# Nanobody changes at a helix, loop and strand site on an excisionase family protein

A lone cysteine, the only one in the target sequence, sits in a helix at this site, with a loop and short strands nearby. The target is an excisionase family DNA binding domain-containing protein from Hyphomicrobiales, and the binder is a nanobody.

Target: MDSAVRDALIKDLTVSVETAGKAFGIGRNAAYAACANLQIPSVRIGGRIVVPTAPLRKMLGIDVGAQ

Starting nanobody: QVQLVESGGGLVQAGGSLRLSCAASGSVSNIHAMGWYRQAPGKQRDFLAVIWIDGSTDYADSVKGRFTISRDNAKNTAYLQMNSLKVEDTAVYYCAARASAYSVDVYWGQGTQVTVSS

Structure prediction before any mutation:
């Protein structure tokens, strides 16, 4: 995983669908499809889709604040 | 826990219409997203439509203009209106829901059969 992507997952509360896709190693179109398929947790706000980082970290096995 | 029960499946002639319902029960307060999927024998499960808690929707290209997803948040129920049905729409139809945007959990119904005869 790109270090910039990992940093975003740790530091930010939400990321773009494209950034979530990079975290899973999939492209933009596949990431949007995964959100619609309920495979990636997402929030739709005002016609915009964002991915909460907390469940994303759980899916990827990234610990924050713990050993 | 969330349980989903699909209903409204059955036998319908090609060109006809059918309305599916998916009722969510259990530990529900407001289901963040509900979606409809289908699987024909020997095929992979296909995405059809999803509706989010804010009322926005997404559709698979194969059903745009024929299928309409809606929801009643007070009843935690989603609906799929299927018009202009074709024989190739024959499948088991599944409902799925994500109770929280912050949860990895997705809940699935047991499915309802839709059979479209020529």
């Amino acid at each position: 995983m790109d270090s910039a992507v990992r940093d975003a997952l740790i530091k930010d509360l939400t990321v773009s669908v494209e950034t979530a896709g990079k975290a899973f190693g999939i492209g933009r179109n596949a990431a949007y499809a995964a959100c619609a398929n309920l495979q990636i947790p997402s929030v739709r706000i005002g016609g915009r889709i964002v991915v909460p980082t907390a469940p994303l970290r759980k899916m990827l096995g990234i610990d924050v604040g713990a050993q | 826990q969330v349980q989903l029960v699909e209903s409204g499946g059955g036998l319908v002639q090609a060109g006809g219409s059918l309305r599916l319902s998916c009722a969510a029960s259990g530990s529900v307060s407001n289901i963040h997203a509900m979606g409809w999927y289908r699987q024909a024998p020997g095929k992979q499960r296909d995405f059809l439509a999803v509706i989010w808690i804010d009322g926005s929707t997404d559709y698979a290209d194969s059903v745009k203009g024929r299928f309409t997803i809606s929801r009643d948040n007070a009843k935690n129920t989603a609906y799929l209106q299927m018009n202009s049905l074709k024989v190739e729409d024959t499948a088991v139809y599944y409902c799925a829901a994500r109770a929280s945007a912050y949860s990895v959990d997705v809940y699935w119904g047991q499915g309802t059969q839709v059979t479209v005869s020529s």

All structures and binding effects described here are computed, not measured. Nanobody numbering is sequential, not by an antibody scheme. Each variant is compared with the template, the best design so far. The first template is the starting nanobody, which has no reliably modelled binding position.

## A97I/S103M

Predicted affinity is essentially unchanged by A97I/S103M. In CDR3, Ile97 only grazes target Leu38 and Met103 only grazes target Pro41, so the extra hydrophobic bulk seems to find little to hold. Neither change is kept.

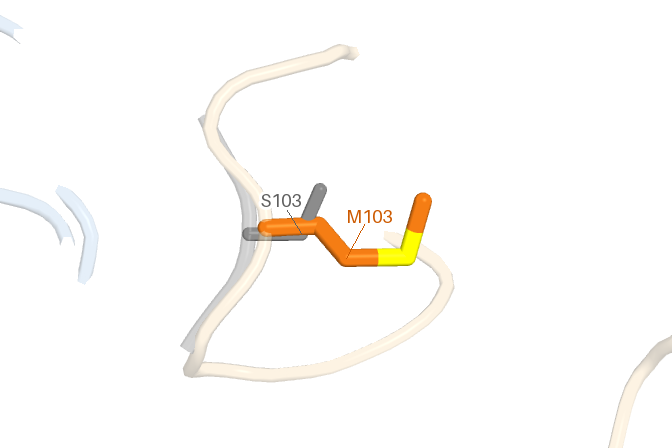
S103M, with no target residue near enough to draw; close-ups show old side chains in gray, new ones in orange and target residues in blue. These views use one predicted model apiece and draw its polar contacts as dashes; the discussion ignores those that don't recur across predictions.

## D54E/Y102F

D54E/Y102F is predicted to improve binding and becomes the template. In CDR2, Glu54 lies against target Arg44, where a longer acidic side chain may better reach the positive charge. In CDR3, Phe102 rests on target Pro52, a nonpolar partner that suits a ring without a hydroxyl. Either change could be responsible.

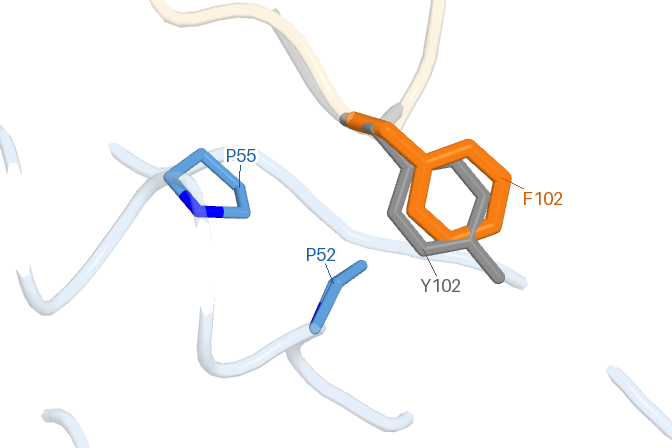
Y102F with target Pro52 and Pro55.

## W52Q/S56W

The calculation disfavors W52Q/S56W, and the template stays. In CDR2, Trp52 packs against target Ala36 while Ser56 skims target Arg44. The variant cannot be placed reliably, perhaps because glutamine lacks the broad indole face, or because tryptophan fits poorly at 56.

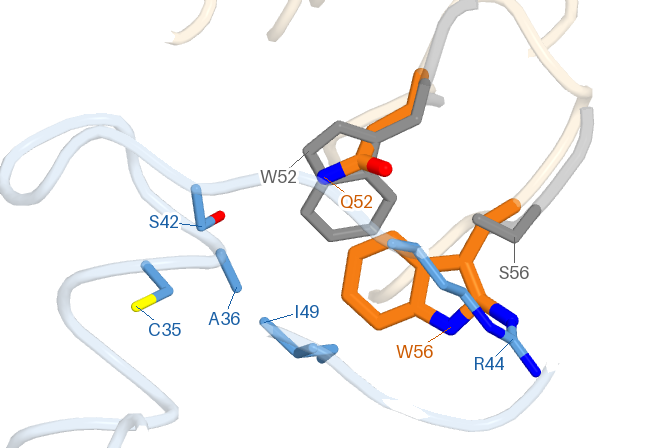
W52Q/S56W with target Cys35, Ala36, Ser42, Arg44 and Ile49.

## W52Y/E54D

Predicted affinity is much lower with W52Y/E54D, which is dropped. It shrinks the ring on target Ala36 and shortens the acid beside target Arg44, possibly loosening both CDR2 contacts. No dependable model of the complex emerges.

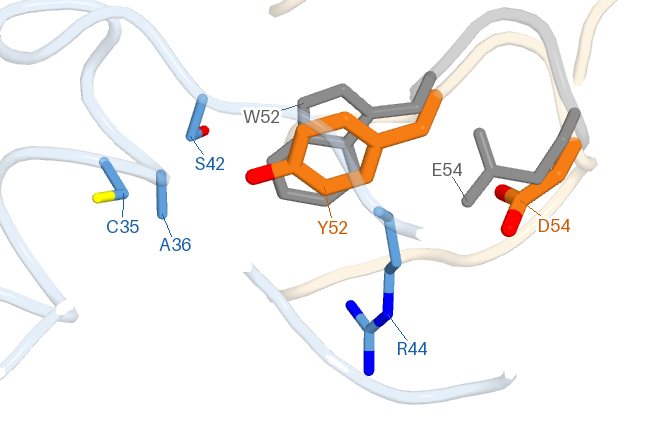
W52Y/E54D with target Cys35, Ala36, Ser42 and Arg44.

## S56P/S103A

S56P/S103A is predicted to impair binding and is not kept. The template's Ser56 only brushes target Arg44, and Ser103 brushes target Pro41 and Pro55. Such light contacts hardly explain the variant's uncertain placement, though proline might distort CDR2.

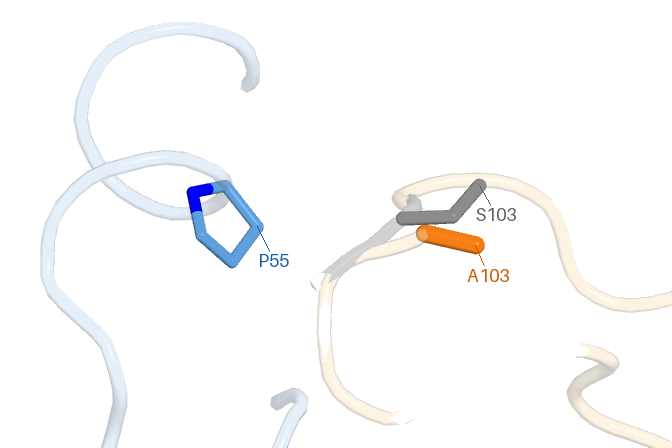
S103A with target Pro55.

## S56R/A101L

The calculation favors S56R/A101L, making it the new template. Where serine barely reached target Arg44, Arg56 hydrogen-bonds to target Ser42, including its backbone, and packs along Arg44 and Ile49. Arginine offers both a long aliphatic stem and a hydrogen-bonding tip.

In CDR3, Ala101 only skimmed the target, whereas Leu101 nestles against its Pro41, Ser42, Val43 and Pro52, apparently filling a largely nonpolar patch. Nanobody Trp52 also gains packing on target Cys35, and Glu54 now packs on target Val43 and hydrogen-bonds to the Arg44 backbone. The two changes cannot be credited separately.

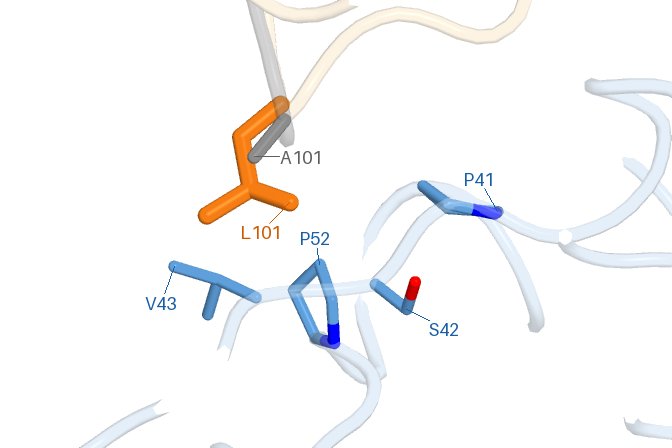
A101L with target Pro41, Ser42, Val43 and Pro52.

## V28I/D58K

With V28I/D58K, predicted affinity is higher again, and both changes join the template. CDR1 position 28 makes no persistent target contact with either side chain. In CDR2, Asp58 grazed target Ala36, and Lys58 lightly touches target Tyr32, Ala33 and Ala36. These contacts do not really explain the gain.

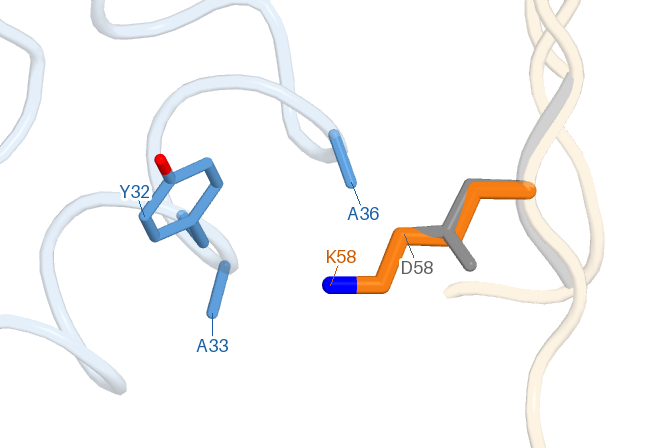
D58K with target Tyr32, Ala33 and Ala36.

## A33P/W52Y

A33P/W52Y is strongly disfavored by the calculation and is discarded. The template's CDR1 Ala33 just touches target Leu38, and Trp52 covers target Cys35 and Ala36. The variant has no trustworthy placement; proline may strain the backbone, and tyrosine may cover less of the target helix.

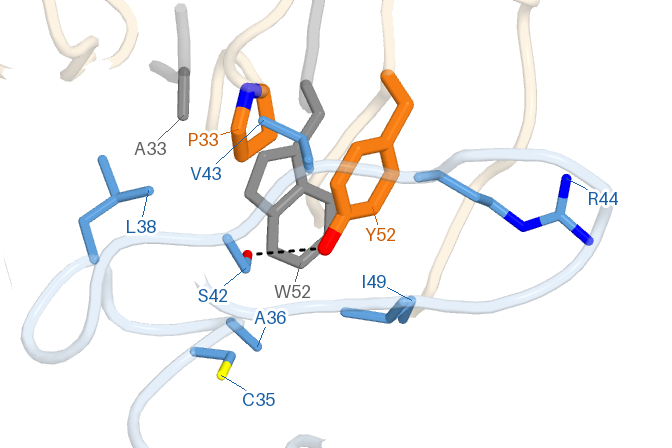
A33P/W52Y with target Cys35, Ala36, Leu38 and nearby residues.

## R98M/V106W

R98M/V106W is predicted to impair binding severely, so the template stands. In CDR3, Arg98 hydrogen-bonds to the target Leu38 backbone and packs on Pro41, while Val106 packs on Leu38. Methionine's side chain cannot donate that bond, and tryptophan may crowd the target loop. The variant's position is unresolved.

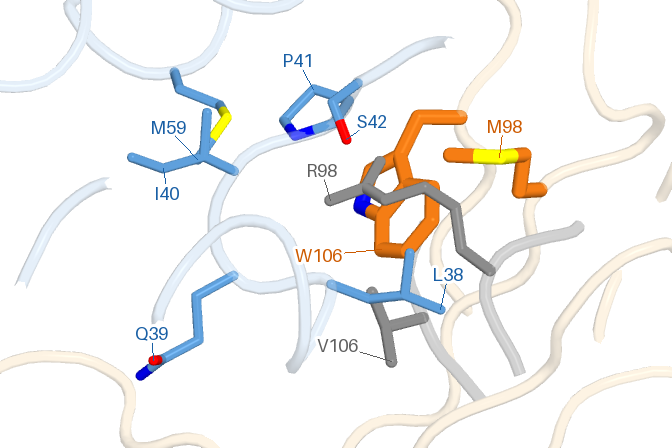
R98M/V106W with the target's Leu38 to Ser42 stretch and Met59.

## V50Y/R56G

Predicted affinity falls sharply with V50Y/R56G, which is set aside without a reliable model. CDR2 Val50 sits against target Ala36, where tyrosine may be too large. Glycine removes the whole side chain that engages target Ser42, Arg44 and Ile49.

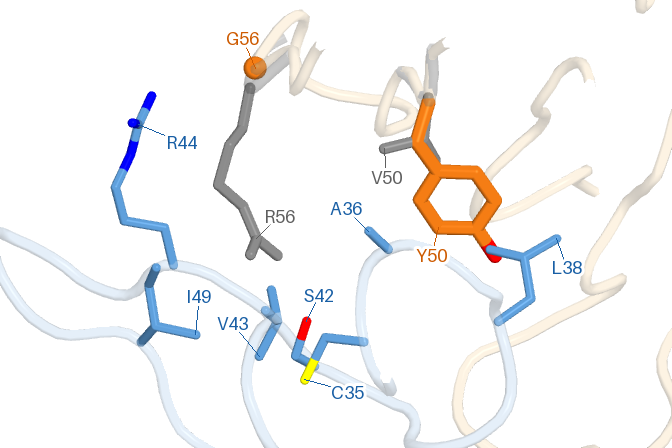
V50Y/R56G laid onto the template's pose, with target Ala36, Ser42, Arg44, Ile49 and neighbors.

## R56Q/A96R

The calculation weighs heavily against R56Q/A96R, and it is not kept. Glutamine can hydrogen-bond but may be too short to replace Arg56 at target Ser42, Arg44 and Ile49. CDR3 Ala96 grazes target Leu38, an unpromising neighbor for a bulky charge. The variant cannot be positioned with confidence.

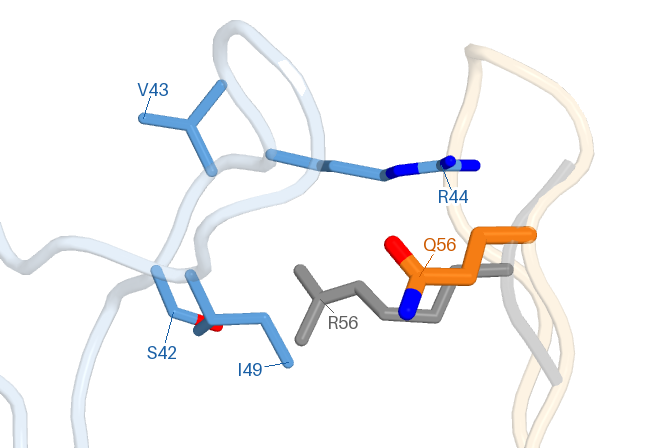
R56Q with target Ser42, Val43, Arg44 and Ile49.

## A33V/V104Y

Predicted affinity is far lower for A33V/V104Y, leaving the template in place. Nanobody Ala33 lies at the edge of target Leu38, and CDR3 Val104 packs against Pro55, Lys58 and Met59 of a target helix. Both replacements add bulk, so crowding could explain why no convincing complex is modelled.

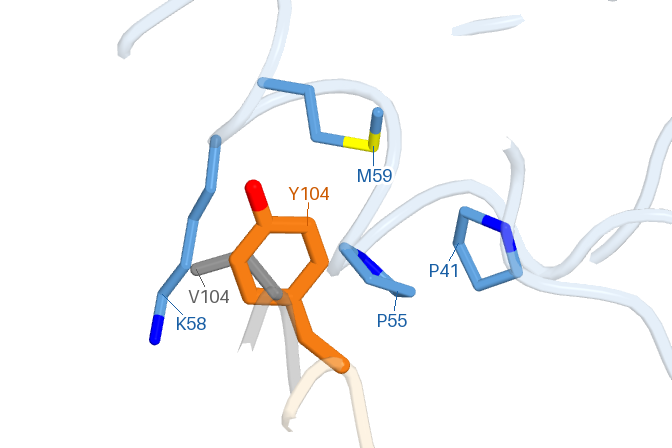
V104Y with target Pro41, Pro55, Lys58 and Met59.

## V50F/E54R

V50F/E54R is predicted to weaken binding greatly and is dropped. It puts another aromatic ring where Val50 meets target Ala36. It also reverses the charge of Glu54, which lies on target Val43 and Arg44 and hydrogen-bonds to the latter's backbone. Crowding or repulsion could underlie the uncertain placement.

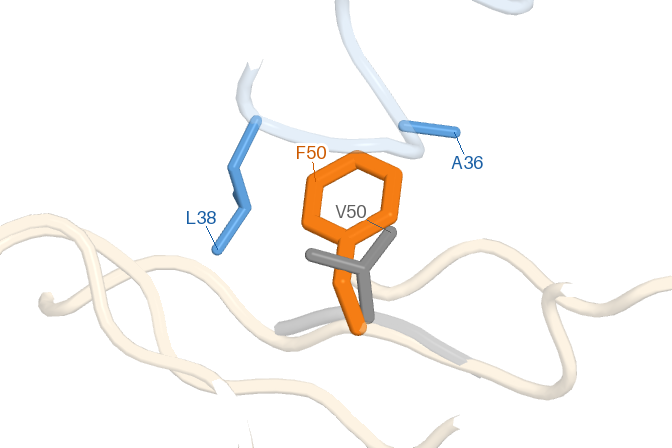
V50F laid onto the template's pose, with target Ala36 and Leu38.

## K58E/R98K

K58E/R98K is heavily disfavored by the calculation, so neither change carries forward. Nanobody Lys58 only brushes target Tyr32, Ala33 and Ala36, while Arg98 holds the target's Leu38 backbone and Pro41. Lysine at 98 keeps the charge but may miss arginine's reach and bonding geometry. Without a reliable model, the charge reversal at 58 remains a suspect too.

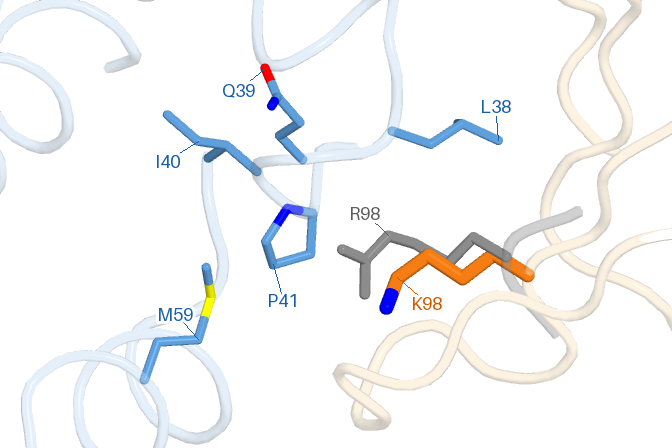
R98K with target Leu38, Gln39, Ile40, Pro41 and Met59.

## W52Y/R98V

Predicted affinity drops steeply with W52Y/R98V, which is also discarded. Tyrosine offers target Cys35 and Ala36 less surface than tryptophan, and valine cannot supply arginine's hydrogen bond to the target Leu38 backbone. Either might account for the loss of a well-defined complex.

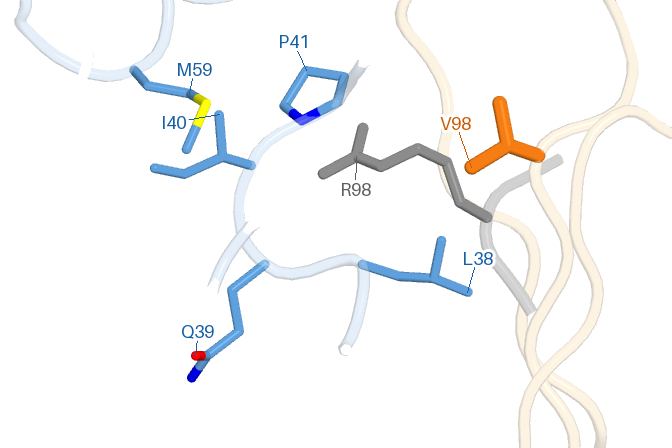
R98V with target Leu38, Gln39, Ile40, Pro41 and Met59.

## W52Y/R56W

W52Y/R56W is predicted to impair binding greatly, and the template is retained. Tyr52 only skims target Cys35, Ala36 and Ser42, where Trp52 packed on the first two. Trp56 still rests on target Arg44 but lacks arginine's Ser42 hydrogen bonds and Ile49 packing. The unchanged Glu54 also loses its hold on target Val43 and Arg44, suggesting that these CDR2 contacts depend on one another.

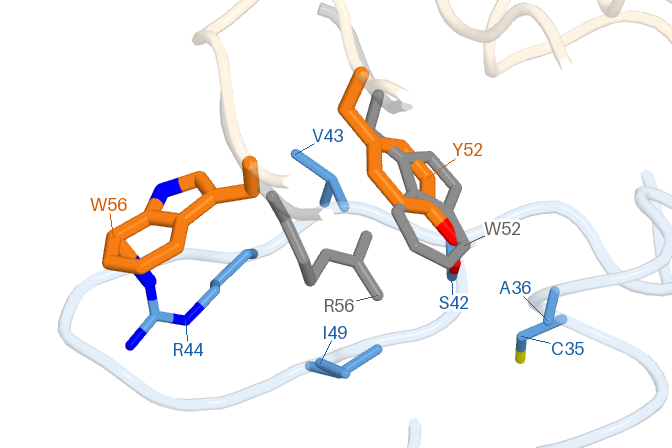
W52Y/R56W with target Cys35, Ala36, Ser42, Val43, Arg44 and Ile49.

## What this target wants from a binder

The best design combines D54E/Y102F, S56R/A101L and V28I/D58K. It has a confidently modelled interface and is strongly favored over the start by the calculation.

Final nanobody: QVQLVESGGGLVQAGGSLRLSCAASGSISNIHAMGWYRQAPGKQRDFLAVIWIEGRTKYADSVKGRFTISRDNAKNTAYLQMNSLKVEDTAVYYCAARASLFSVDVYWGQGTQVTVSS

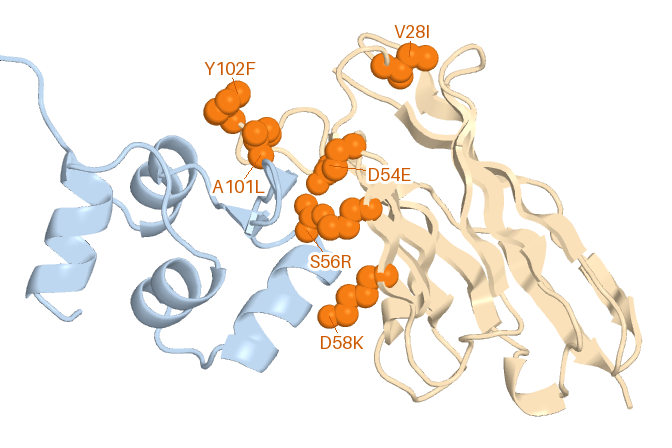
The final complex, with the target in pale blue, the nanobody in pale orange and side chains that differ from the start as orange spheres.

On the target's Cys35 to Asn37 helix, the predictions favor broad Trp52 beside compact Val50. Framework Phe47 adds packing, and framework Tyr37 hydrogen-bonds to the target Ala36 backbone.

From target Leu38 to Arg44, they favor side chains able to hydrogen-bond to the main chain: nanobody Arg98 at Leu38, His32 and Arg56 at Ser42, and Glu54 at Arg44. Nonpolar CDR3 residues complete the interface, with Leu101 and Phe102 around target Pro52, Val104 against the Pro55 to Met59 helix, and Val106 on Leu38.

Since changes came in pairs, individual preferences remain inferences. The predictions argue against replacing nanobody Trp52, Arg56 or Arg98, even with similar residues, against shortening Glu54 or reversing its charge, and against aromatic bulk at 50, 104 or 106.